User: What is the target?

Expert: It is an XMAP215/Dis1/CLASP TOG domain-containing protein from Eumetazoa, possibly just one domain of it.

User: These are the sequences, numbered sequentially along each chain rather than by an antibody scheme.

Target: MAEEVDFNKLPLEERVQHKVWKARVSGYEGCVKHFKTIDDENSNEFSKYVSLLKKFVVDSNAVAQEKGLDAVLTFVECASPTISGRY

Starting nanobody: QVQLQESGGGLVQAGGSLRLSCAASGTISNIILMGWYRQAPGKERELVASIILNRLLLYADSVKGRFTISRDNAKNTVYLQMNSLKPEDTAVYYCAVIRKIRSPGRSIAEYWGQGTQVTVSS

Where is the site?

Expert: It is mostly helical, running from target V50 to Y87. Nonpolar residues such as V57, L69, V72, L73 and V76 lie alongside the charged K54, E66 and D70. All structures and binding outcomes here are computed predictions, with no measurement behind them.

User: The first candidate is L58→R, in the binder's CDR2. What happens?

Expert: L58 rests against target L53, K54 and V57. Arginine is predicted to destabilize the complex, and no reliable pose emerges. A positive charge probably suits neither the nonpolar patch nor the neighboring lysine.

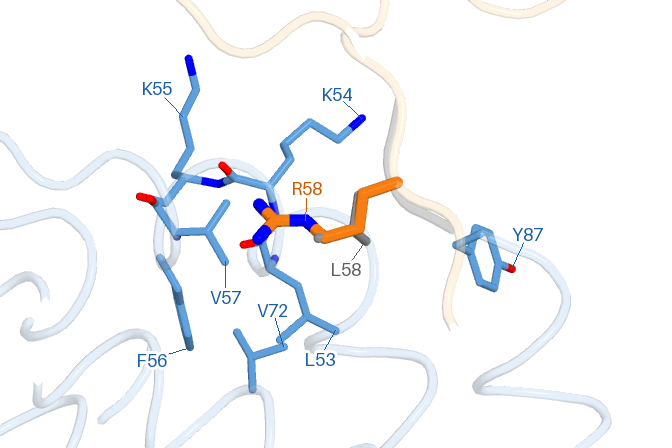
L58→R overlaid on the baseline pose near target L53, K54 and V57, with the old side chain gray, the new one orange and target residues blue. Only one of the repeated predictions is pictured each time, with dashes for its possible hydrogen bonds; a bond that most other predictions lack is treated as absent in the text.

User: What about I52→Y, L57→V, I108→Y and E110→Y together?

Expert: In CDR2, I52 contacts target V72, while L57 grazes S84 and Y87. In CDR3, I108 contacts target E66 and L69, and E110 hydrogen-bonds to Q65. The modelled interaction is about as strong as before. Y52 adds target V57, Y108 adds L73 and a hydrogen bond to D70, Y110 keeps the Q65 bond, and binder V57 stays peripheral. Binder S107 loses its bond to E66, so gains and losses may cancel.

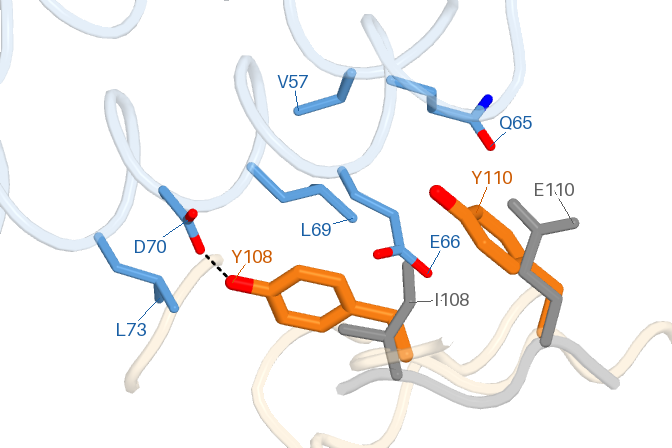
I108→Y and E110→Y near target Q65, E66, L69, D70 and L73.

User: And L57→Y alone?

Expert: The leucine only skims target S84 and Y87. Predicted binding holds level. Tyrosine brushes S84 through Y87, apparently too lightly to matter.

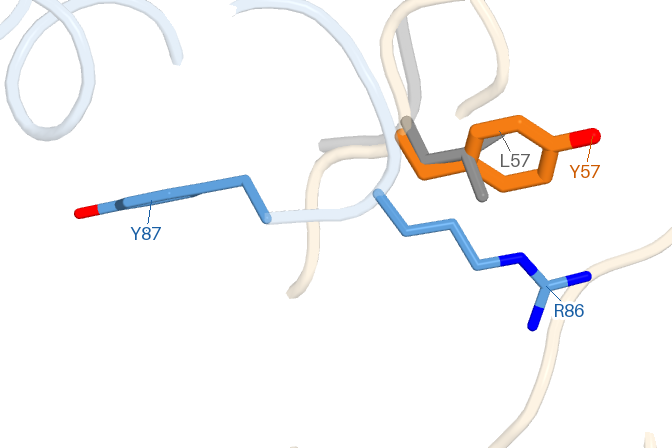
L57→Y beside target R86 and Y87.

User: How does I108→R fare?

Expert: I108 lies against target E66 and L69. This candidate is neither a better nor a poorer predicted binder. Arginine keeps L69, bonds to the E66 backbone and forms a salt bridge with D70. Binder E110 loses its bond to Q65, perhaps offsetting that.

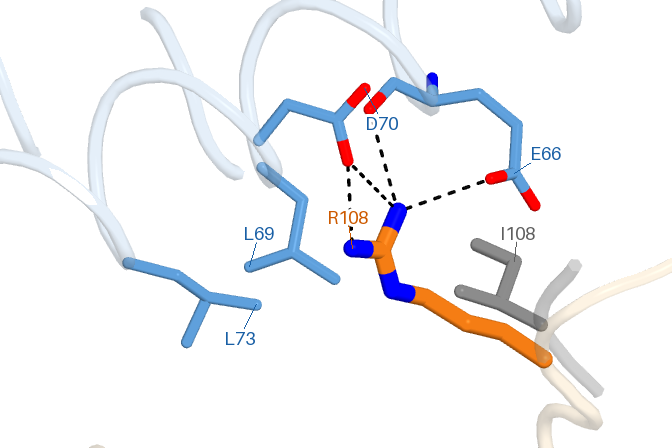
I108→R among target E66, L69, D70 and L73.

User: What does L57→H do?

Expert: It again replaces the leucine on the fringe of target S84 and Y87, and predicted stability is essentially unchanged. Histidine makes the same glancing contacts.

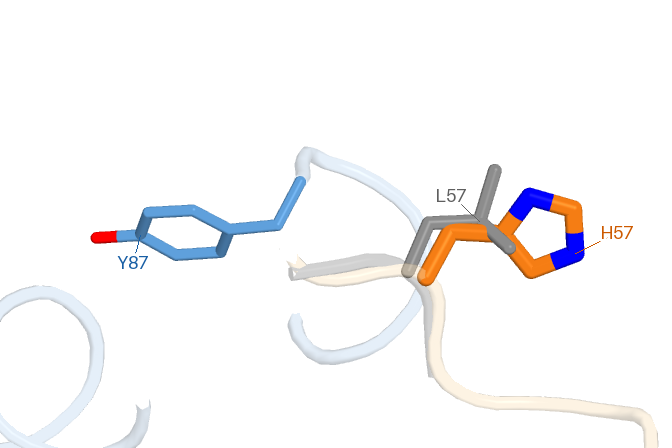
L57→H beside target Y87.

User: And R55→K, in CDR2?

Expert: R55 leans on target V76 and hydrogen-bonds to its backbone. The modelled interaction stays much the same. Lysine keeps the packing without the bond, suggesting that bond is dispensable.

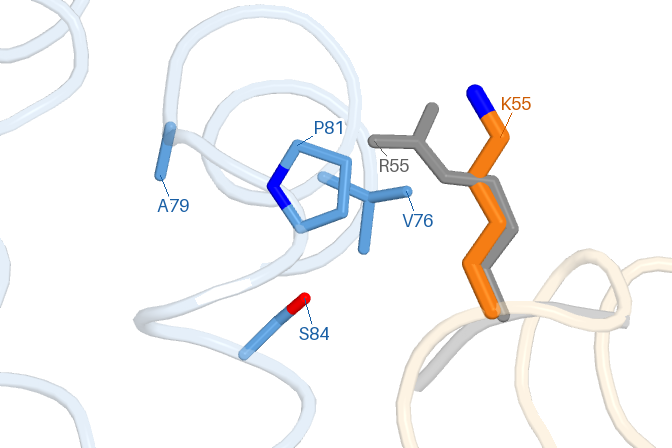
R55→K near target V76, A79, P81 and S84.

User: What about L53→G in the same loop?

Expert: Binder L53 covers target L73 and V76. Predicted binding hardly moves. Glycine makes no lasting contact and binder L47 loses target K54, while R55 gains P81. This leucine seems to contribute little.

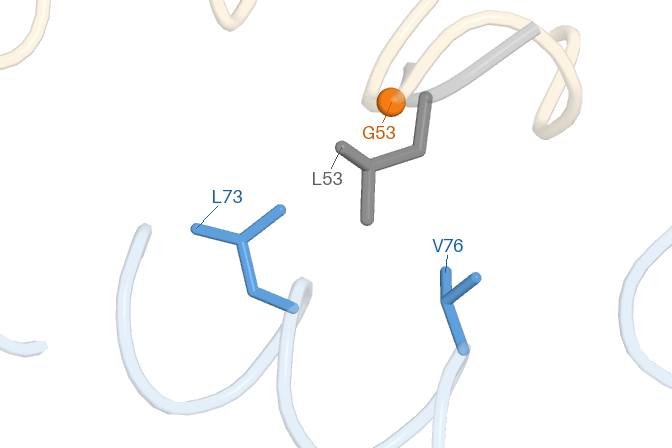
L53→G near target L73 and V76.

User: How about I32→T, in CDR1?

Expert: I32 touches target L69 and L73. The candidate is an equivalent predicted binder. Threonine retains only L73, so the L69 contact from here looks expendable.

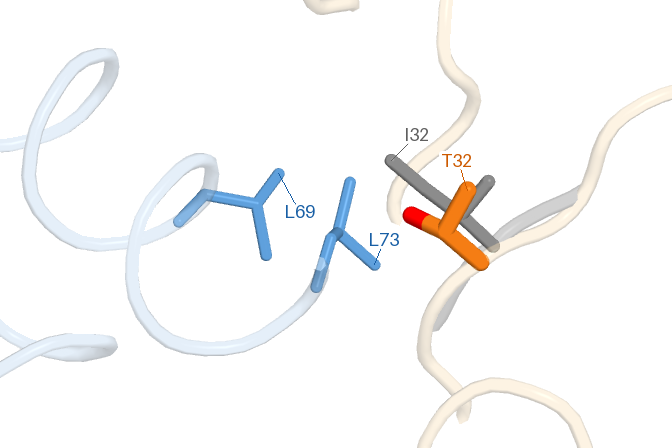
I32→T beside target L69 and L73.

User: What happens with I108→E?

Expert: This replaces the isoleucine against target E66 and L69. The modelled interaction gets weaker, with no trustworthy placement of the binder. Repulsion from E66 and D70 is a likely cause, since the positive arginine is tolerated.

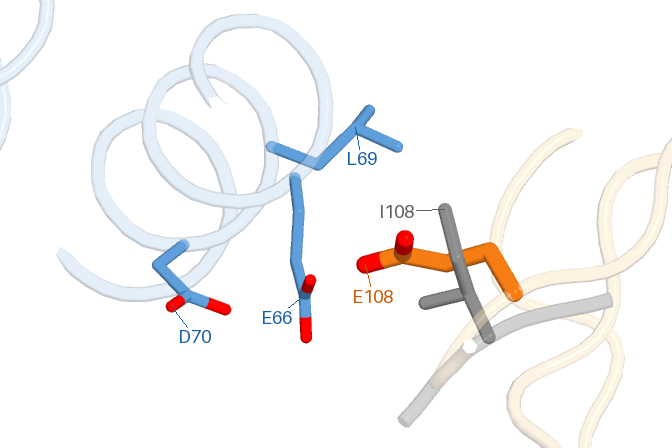
I108→E near target E66, L69 and D70.

User: And L56→D, in CDR2?

Expert: L56 nestles against target V76 and S84. Aspartate makes a poorer predicted binder whose pose is uncertain. It probably removes nonpolar packing and puts a charge where shedding water is costly.

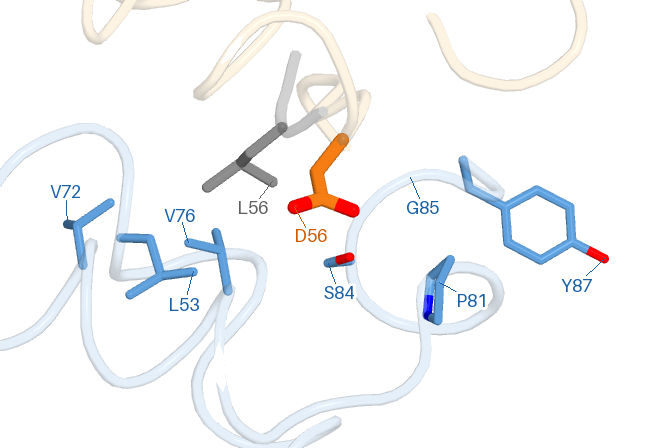
L56→D among target L53, V72, V76 and S84.

User: What about R55→T, L58→V, S107→H and I108→N together?

Expert: R55 holds target V76, L58 contacts L53, K54 and V57, S107 bonds to E66, and I108 touches E66 and L69. The combination is predicted to destabilize the complex, leaving no dependable pose. Three side chains shrink, which may cost packing, but no single substitution can be blamed.

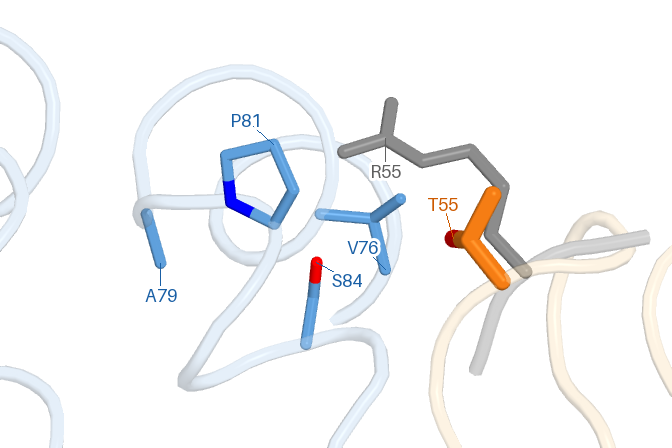
R55→T near target V76, A79, P81 and S84.

User: How does L53→M compare?

Expert: The leucine sits on target L73 and V76. Methionine leaves predicted stability where it was and keeps both contacts. Like glycine, it suggests an undemanding position.

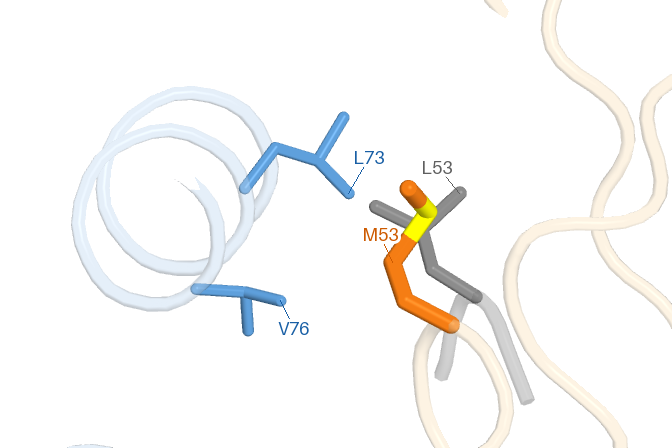
L53→M against target L73 and V76.

User: And S107→T, in CDR3?

Expert: S107 hydrogen-bonds to target E66. No real change in binding is predicted. Threonine only brushes E66, so that bond appears to matter little.

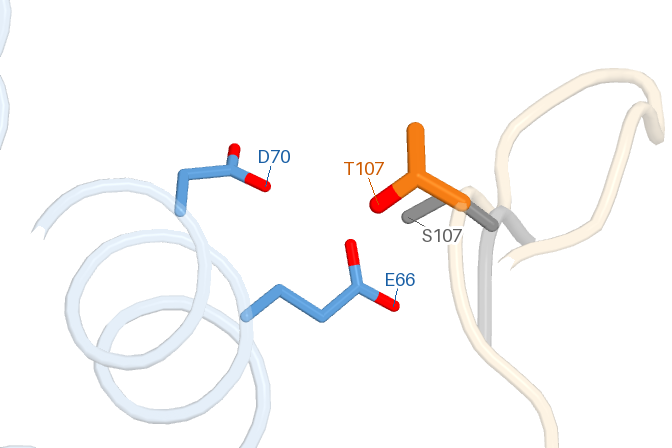
S107→T near target E66 and D70.

User: What does L57→S do?

Expert: L57 still has just its faint contact with target S84 and Y87. The modelled interaction gets stronger, and this candidate becomes the baseline. Serine touches the same residues just as lightly, so the contacts do not explain the gain.

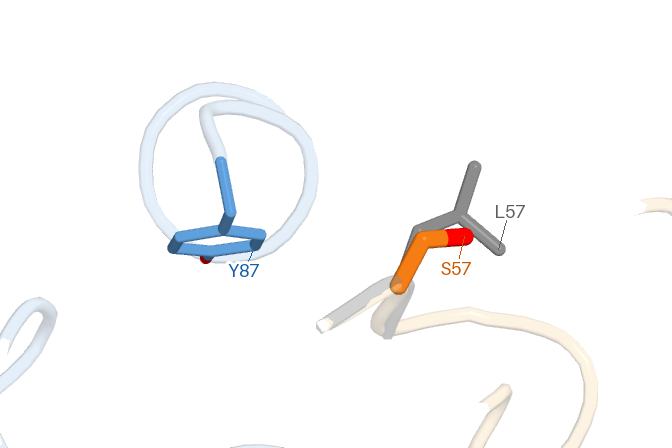
L57→S beside target Y87.

User: How about I108→W?

Expert: In the new baseline, I108 meets target Q65, E66 and L69. Tryptophan is predicted to stabilize the complex greatly and is carried forward with S57. It packs against E66, L69 and L73 and hydrogen-bonds to D70. Elsewhere, binder L33 gains target L69, I52 gains V76 and R55 bonds to the A79 backbone, while I32 loses L73 and S107 loses its E66 bond.

The broad ring plausibly covers the leucines while its NH serves the aspartate. Tyrosine makes similar contacts without a gain, though alongside other substitutions and without S57, so the contacts alone may not account for the size of the effect.

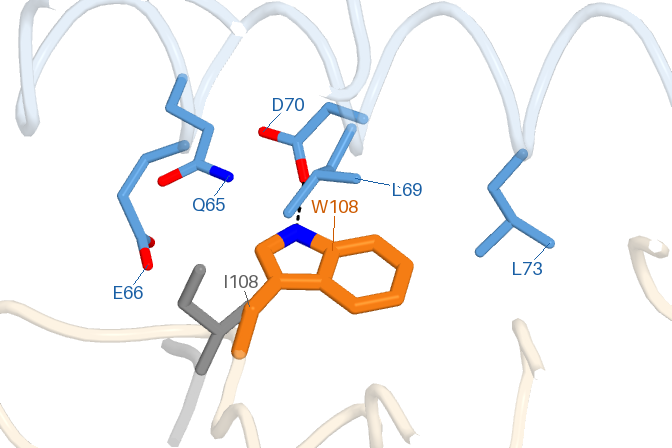
I108→W among target Q65, E66, L69, D70 and L73.

User: And R55→Y?

Expert: R55 now packs against target V76 and P81, bonds to the V76 and A79 backbones, and reaches S84 through its own backbone. This candidate is a far poorer predicted binder, with no credible pose. Since lysine is tolerated in the starting design, a rigid ring may fit badly where a long, flexible, positive side chain can settle.

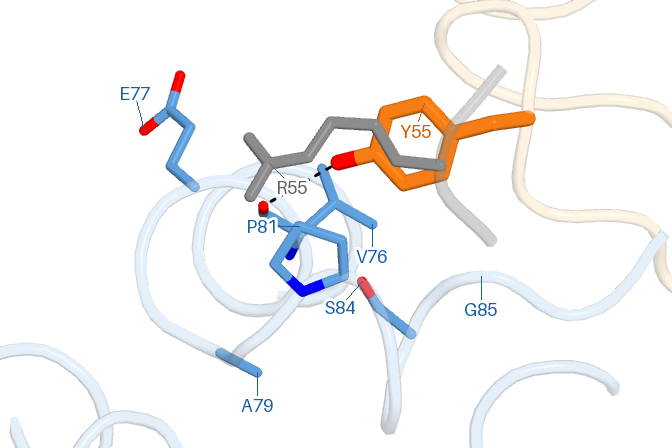
R55→Y near target V76, A79, P81 and S84.

User: What about I52→V, I98→N, K100→R and R106→P together?

Expert: I52 contacts target V72 and V76. In CDR3, I98 touches target L69, K100 touches L73, and R106 skims E66. The set is predicted to stabilize the complex, and all four substitutions are kept. V52, N98 and P106 preserve their predecessors' contacts, R100 trades L73 for a salt bridge with D70, and binder E110 bonds to Q65 again. The salt bridge may help, but no substitution is tested alone.

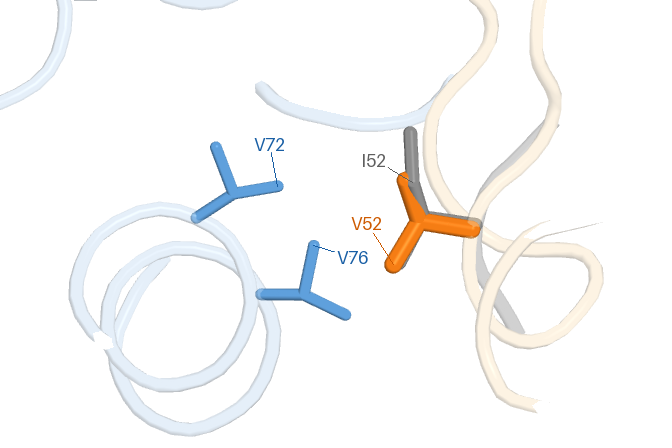
I52→V against target V72 and V76.

User: Which design is best overall?

Expert: That last candidate, carrying I52→V, L57→S, I98→N, K100→R, R106→P and I108→W. It is a far better predicted binder than the start, with a confidently modelled interface in which S57 now hydrogen-bonds to target Y87.

Final sequence: QVQLQESGGGLVQAGGSLRLSCAASGTISNIILMGWYRQAPGKERELVASIVLNRLSLYADSVKGRFTISRDNAKNTVYLQMNSLKPEDTAVYYCAVNRRIRSPGPSWAEYWGQGTQVTVSS

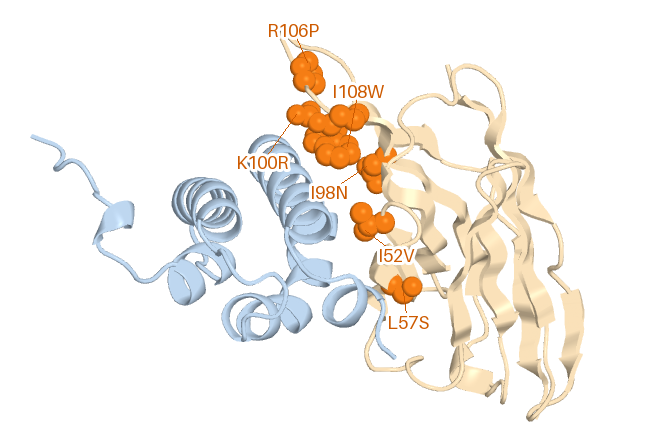
The final complex, with the target pale blue, the binder pale orange and side chains that differ from the start as orange spheres.

User: What does this target want from a binder?

Expert: The predictions favor nonpolar cover for its helices, with polar partners for the charges alongside. Binder L56 and L58 pack against target V76 and L53 respectively, supported by L33 and V52. Position 108 does best with tryptophan, spanning target L69 and L73 and bonding to D70. Position 55 suits arginine or, at least in the starting design, lysine, and position 57 favors serine. Binder R100 and D61 pair with target D70 and K54, though neither is tested alone. Positions 32, 53 and 107 tolerate the single substitutions tried.

The predictions argue against aspartate at 56, arginine at 58, tyrosine at 55, and a negative charge at 108 beside target E66 and D70.